Researcher: The target is a bacterial SRPBCC domain-containing protein.

Target sequence: MPAKDFSTVIEIAAPAQRVWDVLTDFASYPQWNPMIRRASGELRVGARLKVRYQPRGSRGYTFRPKLLAVEPGRELRWLGWPRFPGIFDFEHYWIMEDKPDGRVALRHGTIISGLLAAKVAEAMERASKKPFEEMNRAHKQRAEGKLP

Starting minibinder: FDVDEFFDQMLDGIREDMAKIMEEGIKASKLKEAIANLKKIDKAIEKAIKEVEAVLKKDPNDAEADDALHQLKMEQRIAQGIIEDFEEMVKELQ

Here is the predicted structure of the unmutated complex.
Amino acid sequence: MPAKDFSTVIEIAAPAQRVWDVLTDFASYPQWNPMIRRASGELRVGARLKVRYQPRGSRGYTFRPKLLAVEPGRELRWLGWPRFPGIFDFEHYWIMEDKPDGRVALRHGTIISGLLAAKVAEAMERASKKPFEEMNRAHKQRAEGKLP
Amino acid sequence: FDVDEFFDQMLDGIREDMAKIMEEGIKASKLKEAIANLKKIDKAIEKAIKEVEAVLKKDPNDAEADDALHQLKMEQRIAQGIIEDFEEMVKELQ
């Protein structure tokens, strides 16, 4: 029942709409995204995506998260679970906050919930930090005008 | 055989059941309901393994099917472990 929130933040020198466009260009993920190797589906609240989570060295895991928020230039959020909904559910999010200097603070995080959330939360946080930060850096590089 | 489509509708219903269980707190009766749902999932995983194995028998080089089989077998072990843990917890609460 208790939820645990783990997040990372990175500053990106690009408009929020550009940060959003990179994040939601799923076809480009194999070119740049070191954590999510593929994603597909309709960007509509309530729709299910197909997502291949596969950080370096992992055999990977494919799941079907349901979109909770699709707010261009502001927030992408989804709820996923392994085959066991309600045991360890992962609410994954990206929030773009405009800064006065024209940059964007990208908050990239996950909330774990479910019957075993407290039992697994510390291990999940440890396993998530490096992949999240690697994706954040790649997202920053691409959004700031590094190659398409 | 589409593993994602096979599970989509079933898991939505189970998620709703599990959400009600979590809202009411942990009691032996609610753990028994969770165990029943997990056993339903375990049975579905076993069926999906057989279907994917049939796909791989016809096309042993289907990389997507191979990844799916590996994932399903891992998920089966996880489901069985959770069931055992919950069954132990039920005994401790009674």
């Amino acid at each position: 029942m208790p939820a645990k929130d783990f997040s990372t933040v990175i500053e990106i020198a690009a408009p929020a709409q550009r940060v959003w466009d990179v994040l939601t260009d799923f076809a480009s993920y194999p070119q740049w995204n070191p954590m999510i190797r593929r994603a597909s589906g309709e960007l509509r609240v309530g729709a299910r995506l197909k997502v291949r989570y596969q950080p370096r060295g992992s055999r990977g895991y494919t799941f079907r998260p349901k979109l909770l928020a699709v707010e261009p230039g502001r927030e992408l959020r989804w709820l996923g679970w392994p085959r066991f909904p309600g045991i360890f559910d992962f609410e994954h999010y990206w929030i773009m906050e405009d800064k006065p200097d024209g940059r964007v603070a990208l908050r990239h995080g996950t909330i774990i919930s479910g019957l075993l959330a407290a039992k697994v939360a510390e291990a999940m946080e440890r396993a998530s930090k490096k992949p999240f930060e690697e994706m954040n850096r790649a997202h920053k590089q691409r959004a700031e005008g590094k190659l398409p | 055989f589409d593993v994602d489509e096979f599970f989509d509708q079933m898991l939505d219903g189970i998620r709703e059941d599990m959400a009600k269980i979590m809202e009411e707190g942990i009691k032996a009766s609610k753990l028994k309901e969770a165990i029943a749902n997990l056993k339903k999932i375990d049975k579905a995983i076993e069926k999906a393994i057989k279907e994917v194995e049939a796909v791989l028998k016809k096309d042993p080089n289907d990389a997507e099917a191979d990844d799916a089989l590996h994932q399903l077998k891992m998920e089966q072990r996880i489901a069985q472990g959770i069931i055992e843990d919950f069954e132990e917890m039920v005994k401790e609460l009674q």

All structures and binding effects here come from computation rather than measurement.

What does p.Glu75Asn + p.Asp85Thr do to the binder?

Modeller: It ranks far worse, so the starting design remains the current lead. On the binder's third helix, Glu75 hydrogen-bonds to the target's Tyr61 and pairs with its Arg83, while Asp85 pairs with its Lys119. Neutral side chains cannot form those salt bridges, but the variant has no reliable pose, so the cause is unclear.

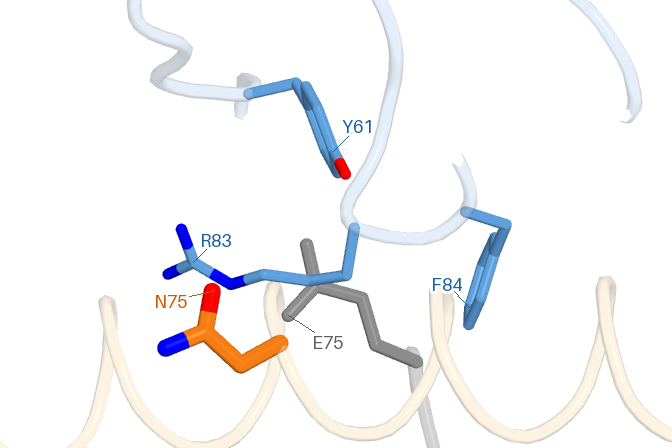
p.Glu75Asn overlaid on the earlier pose near Tyr61, Arg83 and Phe84, with the old side chain gray, the new one orange and target residues blue. In every panel, a dashed line is a polar contact in that particular model; the text counts only contacts that most of the models share.

Researcher: And p.Phe7Ala + p.Leu38Arg?

Modeller: That is predicted to be strongly deleterious. Phe7 in the first helix rests against the target's Arg83, and Leu38 in the second against its Ile87. Shrinking one and charging the other could each spoil the packing, though no dependable placement emerges to show how.

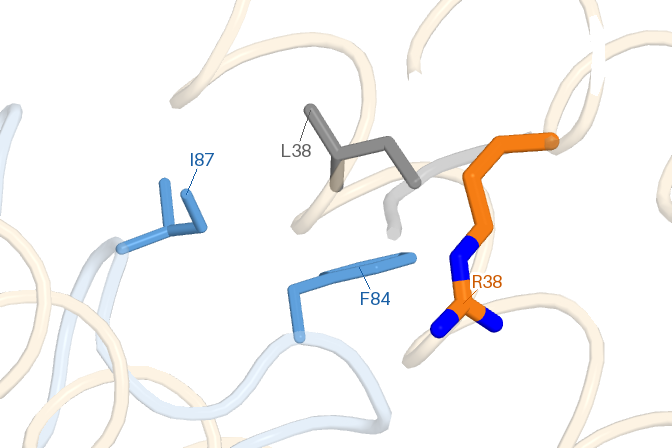
p.Leu38Arg overlaid on the earlier pose beside the target's Phe84 and Ile87.

Researcher: How does p.Glu75Tyr + p.Ala79His fare?

Modeller: It is a much poorer predicted binder. Both new rings touch the target's Phe84, but Tyr75 lacks glutamate's hydrogen bond to Tyr61 and salt bridge to Arg83. Salt bridges from the binder's first helix also disappear. The larger side chains may crowd the target's loop.

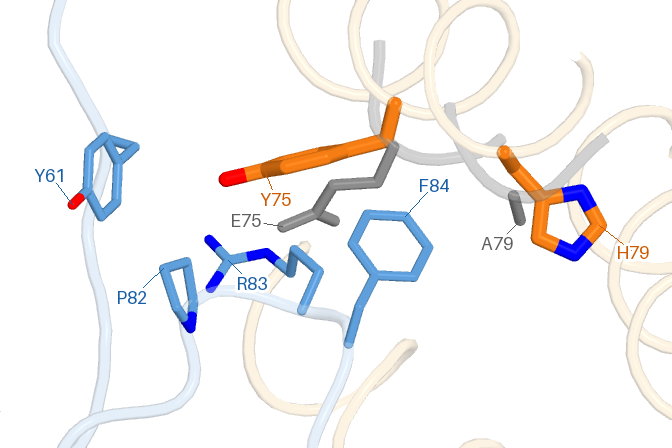
p.Glu75Tyr + p.Ala79His with the target's Tyr61, Pro82, Arg83 and Phe84.

Researcher: What about p.Leu11Ala + p.Gly25Val?

Modeller: It ranks far worse. Leu11, in the first helix, lies against the target's Arg83 and Pro85, which alanine may be too short to reach. Gly25 has no lasting target contact, but valine could strain its loop. The pose is too uncertain to favor either explanation.

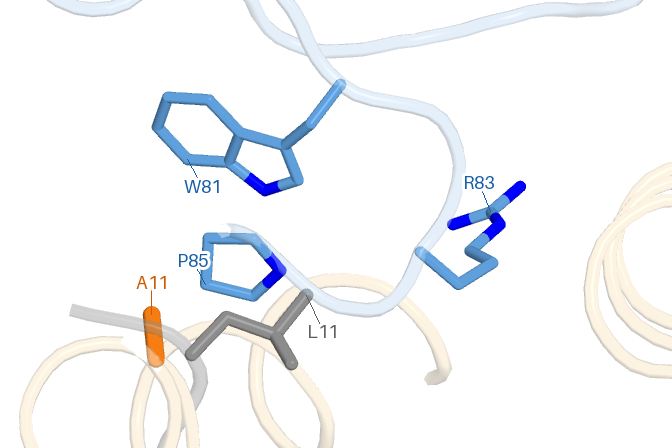
p.Leu11Ala near the target's Trp81, Arg83 and Pro85.

Researcher: What happens with p.Ile26Leu + p.Asp85Thr?

Modeller: This pair is predicted to be strongly beneficial and becomes the current lead. In the binder's loop, Ile26 only grazes the target's Leu115, whereas Leu26 packs against it. Thr85 trades the salt bridge for packing against the target's Leu116 and Lys119. Glu75 also gains a hydrogen bond to the target's Trp81, while some first-helix salt bridges go. A closer fit to the greasy leucine patch may explain the gain, but p.Asp85Thr also appears in the opening round, so it cannot take the credit alone.

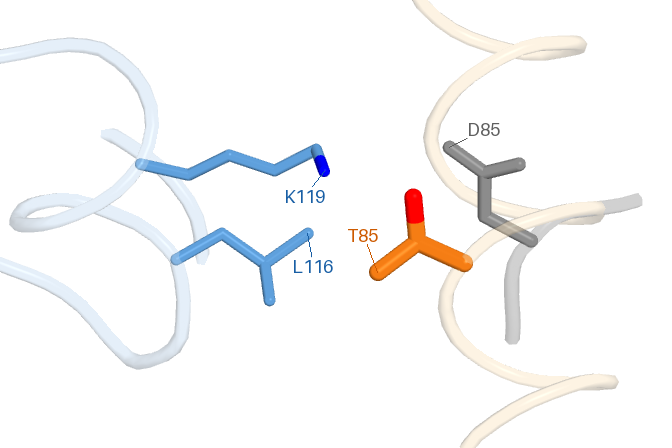
p.Asp85Thr beside the target's Leu116 and Lys119.

Researcher: On that background, what of p.Gln71Glu + p.Ala79Leu?

Modeller: It ranks far below the current lead. In the third helix, Gln71 packs against the target's Tyr61, while Glu71 instead pairs with its Arg83. Leu79 still touches the target's Phe84, but the binder's Leu38 loses that contact. This again suggests little spare room at position 79.

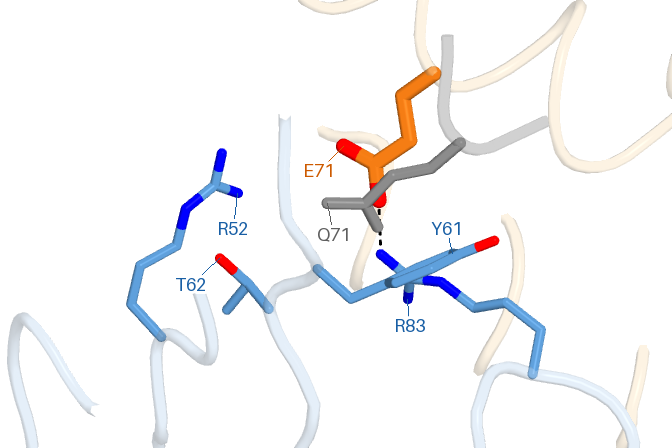
p.Gln71Glu among the target's Arg52, Tyr61, Thr62 and Arg83.

Researcher: And p.Leu31Phe + p.Leu38Phe?

Modeller: The result is a much poorer predicted binder, despite added packing from the second helix. Phe31 settles against the target's Leu115, which Leu31 only brushes, and Phe38 touches its Ile87 as well as Phe84. However, the binder's Ile14 loses the target's Ile87, and Glu75 loses Trp81. These contacts do not clearly explain so large a drop.

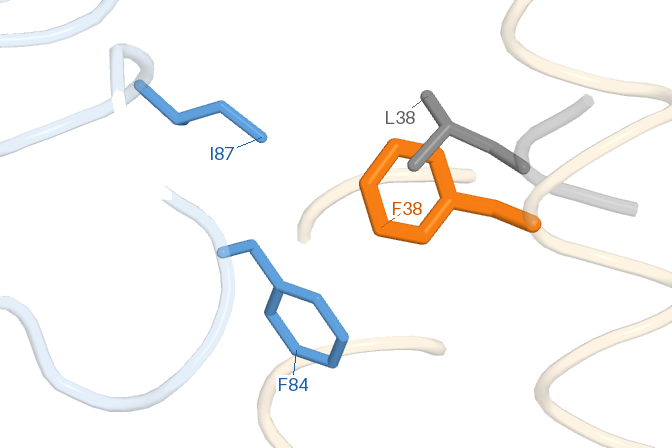
p.Leu38Phe beside the target's Phe84 and Ile87.

Researcher: Where does p.Met18Thr + p.Asp66Glu land?

Modeller: It ranks far worse, and the binder shifts on the target. Met18 reaches from the first helix to the target's Gly86 and Ile87, whereas the shorter threonine holds no contact. Asp66, in the third helix, has a salt bridge and a backbone hydrogen bond with the target's Arg59, which Glu66 scarcely meets. Side-chain length may matter at either site.

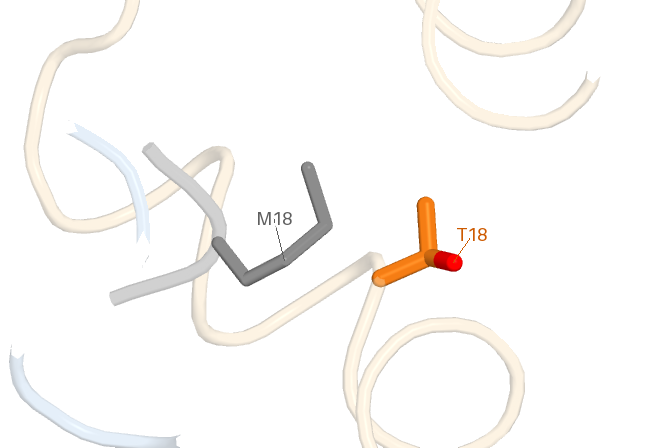
p.Met18Thr with the old binder overlaid on the new pose and no target residue near enough to draw.

Researcher: What about p.Gln71Asn + p.Glu75Asp?

Modeller: That is predicted to be about neutral, and the current lead stays. Asn71 keeps the packing on the target's Tyr61 and adds a hydrogen bond to its Thr62 backbone. Asp75 keeps the Arg83 salt bridge and hydrogen-bonds to Tyr61 instead of Trp81. Shorter side chains with the same chemistry seem to find comparable partners here.

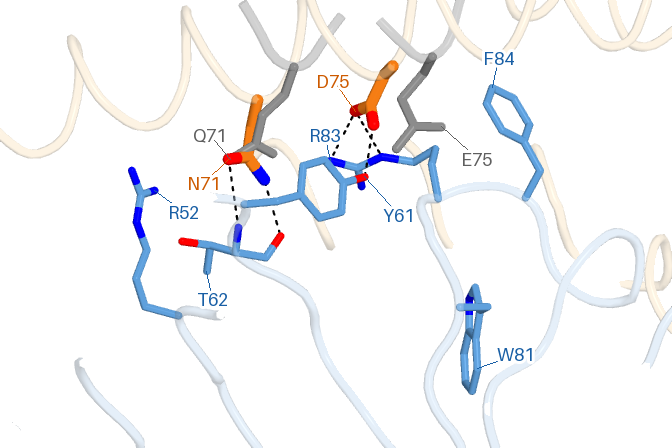
p.Gln71Asn + p.Glu75Asp with the target's Arg52, Tyr61, Thr62, Trp81, Arg83 and Phe84.

Researcher: How does p.Arg15Gly + p.Glu75Phe compare?

Modeller: It is predicted to be strongly deleterious. Arg15 lies against the target's Pro85, which glycine hardly touches, and glycine may also loosen the first helix. Phe75 packs against the target's Pro82, Arg83 and Phe84 but gives up glutamate's polar bonds. As with tyrosine, a ring may be a poor fit there.

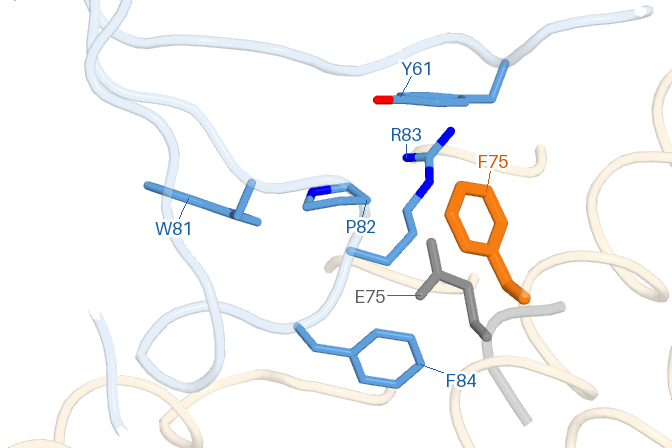
p.Glu75Phe with the target's Tyr61, Trp81, Pro82, Arg83 and Phe84.

Researcher: And p.Leu38Trp + p.Ile78Val?

Modeller: It ranks far worse, with no trustworthy pose. Leu38 and the third helix's Ile78 both pack against the target's Phe84. Tryptophan may overfill that space, or valine may leave a gap.

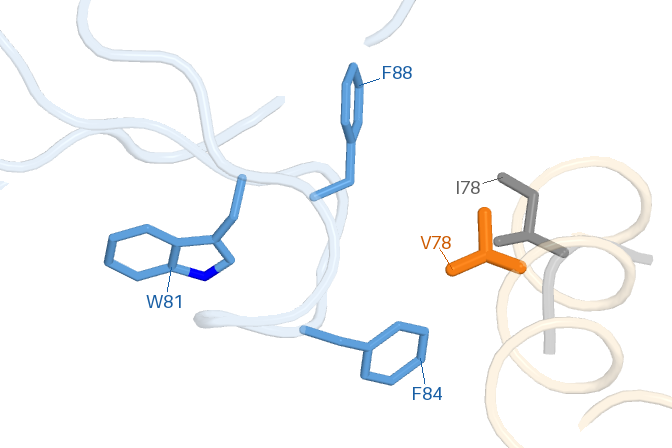
p.Ile78Val near the target's Trp81, Phe84 and Phe88.

Researcher: What does p.Phe7Gln + p.Ile82Leu give?

Modeller: A much poorer predicted binder, whose placement is uncertain. Gln7 removes the ring that rests on the target's Arg83. Ile82, in the third helix, nestles among the target's Phe84, Ile87, Phe88 and Leu116, where even leucine's different branching might fit badly.

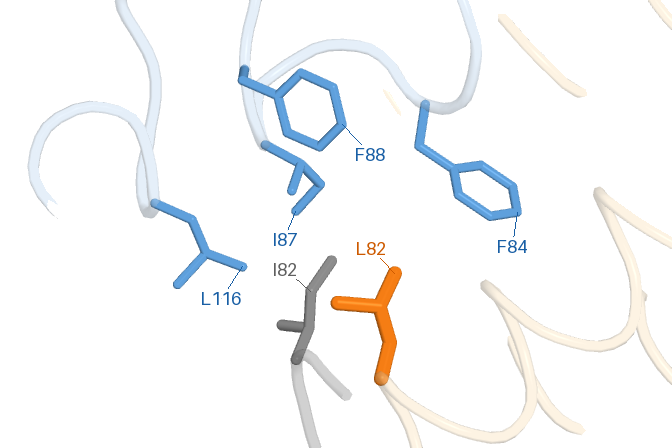
p.Ile82Leu among the target's Phe84, Ile87, Phe88 and Leu116.

Researcher: What about p.Leu11Val + p.Phe86Tyr?

Modeller: It ranks far worse too. Valine shortens the side chain lying against the target's Arg83 and Pro85. Phe86, in the third helix, meets the target's Ile87, Leu115 and Leu116, a nonpolar patch that may not suit tyrosine's hydroxyl. Without a reliable pose, both explanations are tentative.

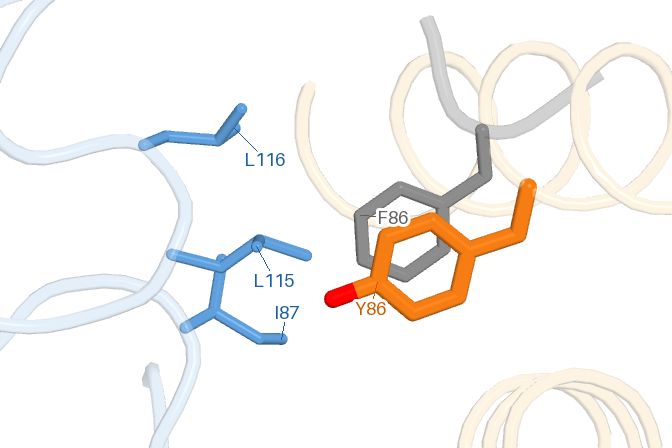
p.Phe86Tyr beside the target's Ile87, Leu115 and Leu116.

Researcher: And p.Met10Phe + p.Glu24Gly?

Modeller: This ranks better and becomes the current lead. Neither first-helix position holds a target contact before or after, and the binder's Ile14 and Glu75 lose their contacts with Ile87 and Trp81, respectively. The interface does not explain the gain, which might arise within the binder's own fold.

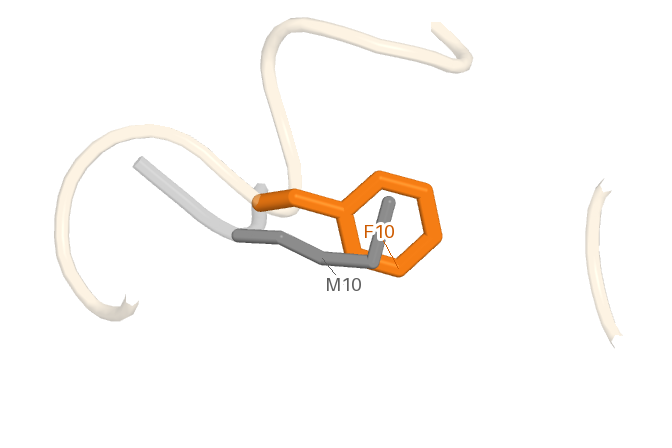
p.Met10Phe, with no target residue near enough to draw.

Researcher: What happens with p.Met22Glu + p.Glu75Asn?

Modeller: It is a better predicted binder and takes over as the current lead. Met22, in the first helix, touches the target's Met1, whereas Glu22 makes no lasting contact and may suit solvent exposure. Asn75 gives up the salt bridge but packs against the target's Arg83 and Phe84, so that charge appears dispensable here. Both mutations of the opening round now sit in the current lead, suggesting that their effects depend on the surrounding sequence.

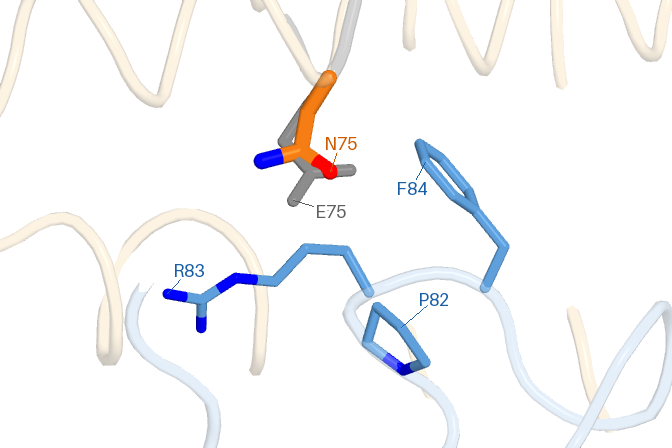
p.Glu75Asn beside the target's Pro82, Arg83 and Phe84.

Researcher: How about p.Leu26Gln + p.Thr85Phe?

Modeller: That is predicted to be strongly deleterious and yields no dependable pose. Leu26 now only skims the target's Leu115, and Thr85 packs against its Leu116 and Lys119. Glutamine may be too polar for that patch, or phenylalanine too bulky.

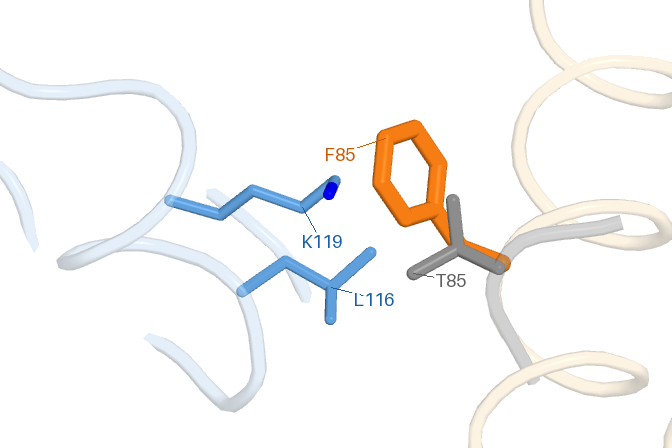
p.Thr85Phe overlaid on the earlier pose beside the target's Leu116 and Lys119.

Researcher: Which design is best overall?

Modeller: The one carrying p.Met10Phe + p.Met22Glu + p.Glu24Gly + p.Ile26Leu + p.Glu75Asn + p.Asp85Thr. It ranks far better than the start, and its interface is predicted with confidence.

Final sequence: FDVDEFFDQFLDGIREDMAKIEEGGLKASKLKEAIANLKKIDKAIEKAIKEVEAVLKKDPNDAEADDALHQLKMNQRIAQGIIETFEEMVKELQ

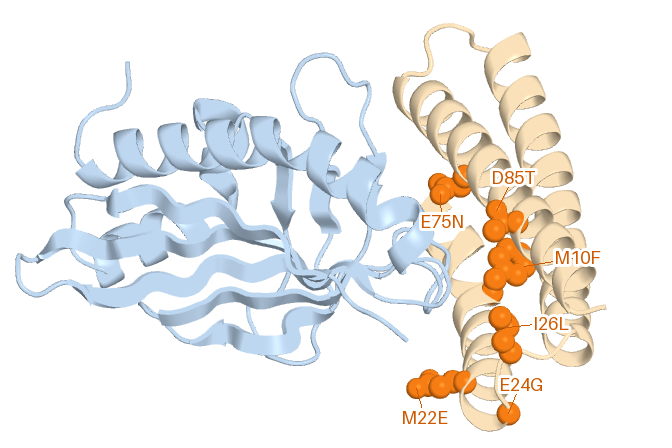
The final complex, with the target pale blue, the binder pale orange and side chains that differ from the start as orange spheres.

Researcher: So what does this target want from a binder?

Modeller: The predictions favor closely fitted hydrophobic side chains around the target's loop from Trp81 to Phe88 and its Leu115 and Leu116. The binder supplies Phe7, Leu11, Ile14, Met18, Leu38, Ile78, Ile82 and Phe86, with a small Ala79 against the target's Phe84 and a compact Thr85 against its Leu116 and Lys119.

Around that core, they favor acids facing the target's basic residues: binder Asp4 with Lys50 and Arg83, Asp8 with Arg48, Asp66 with Arg59, and Asp67 with Arg52. Binder position 71 accommodates glutamine or asparagine, and position 75 a modest polar side chain, charged or not.

They disfavor shrinking binder positions 7, 11 or 18, enlarging 38 or 79, and placing aromatic rings at 75 or 85. Every mutation comes paired with another, so these preferences are inferences, and extra contacts alone do not make a better predicted binder.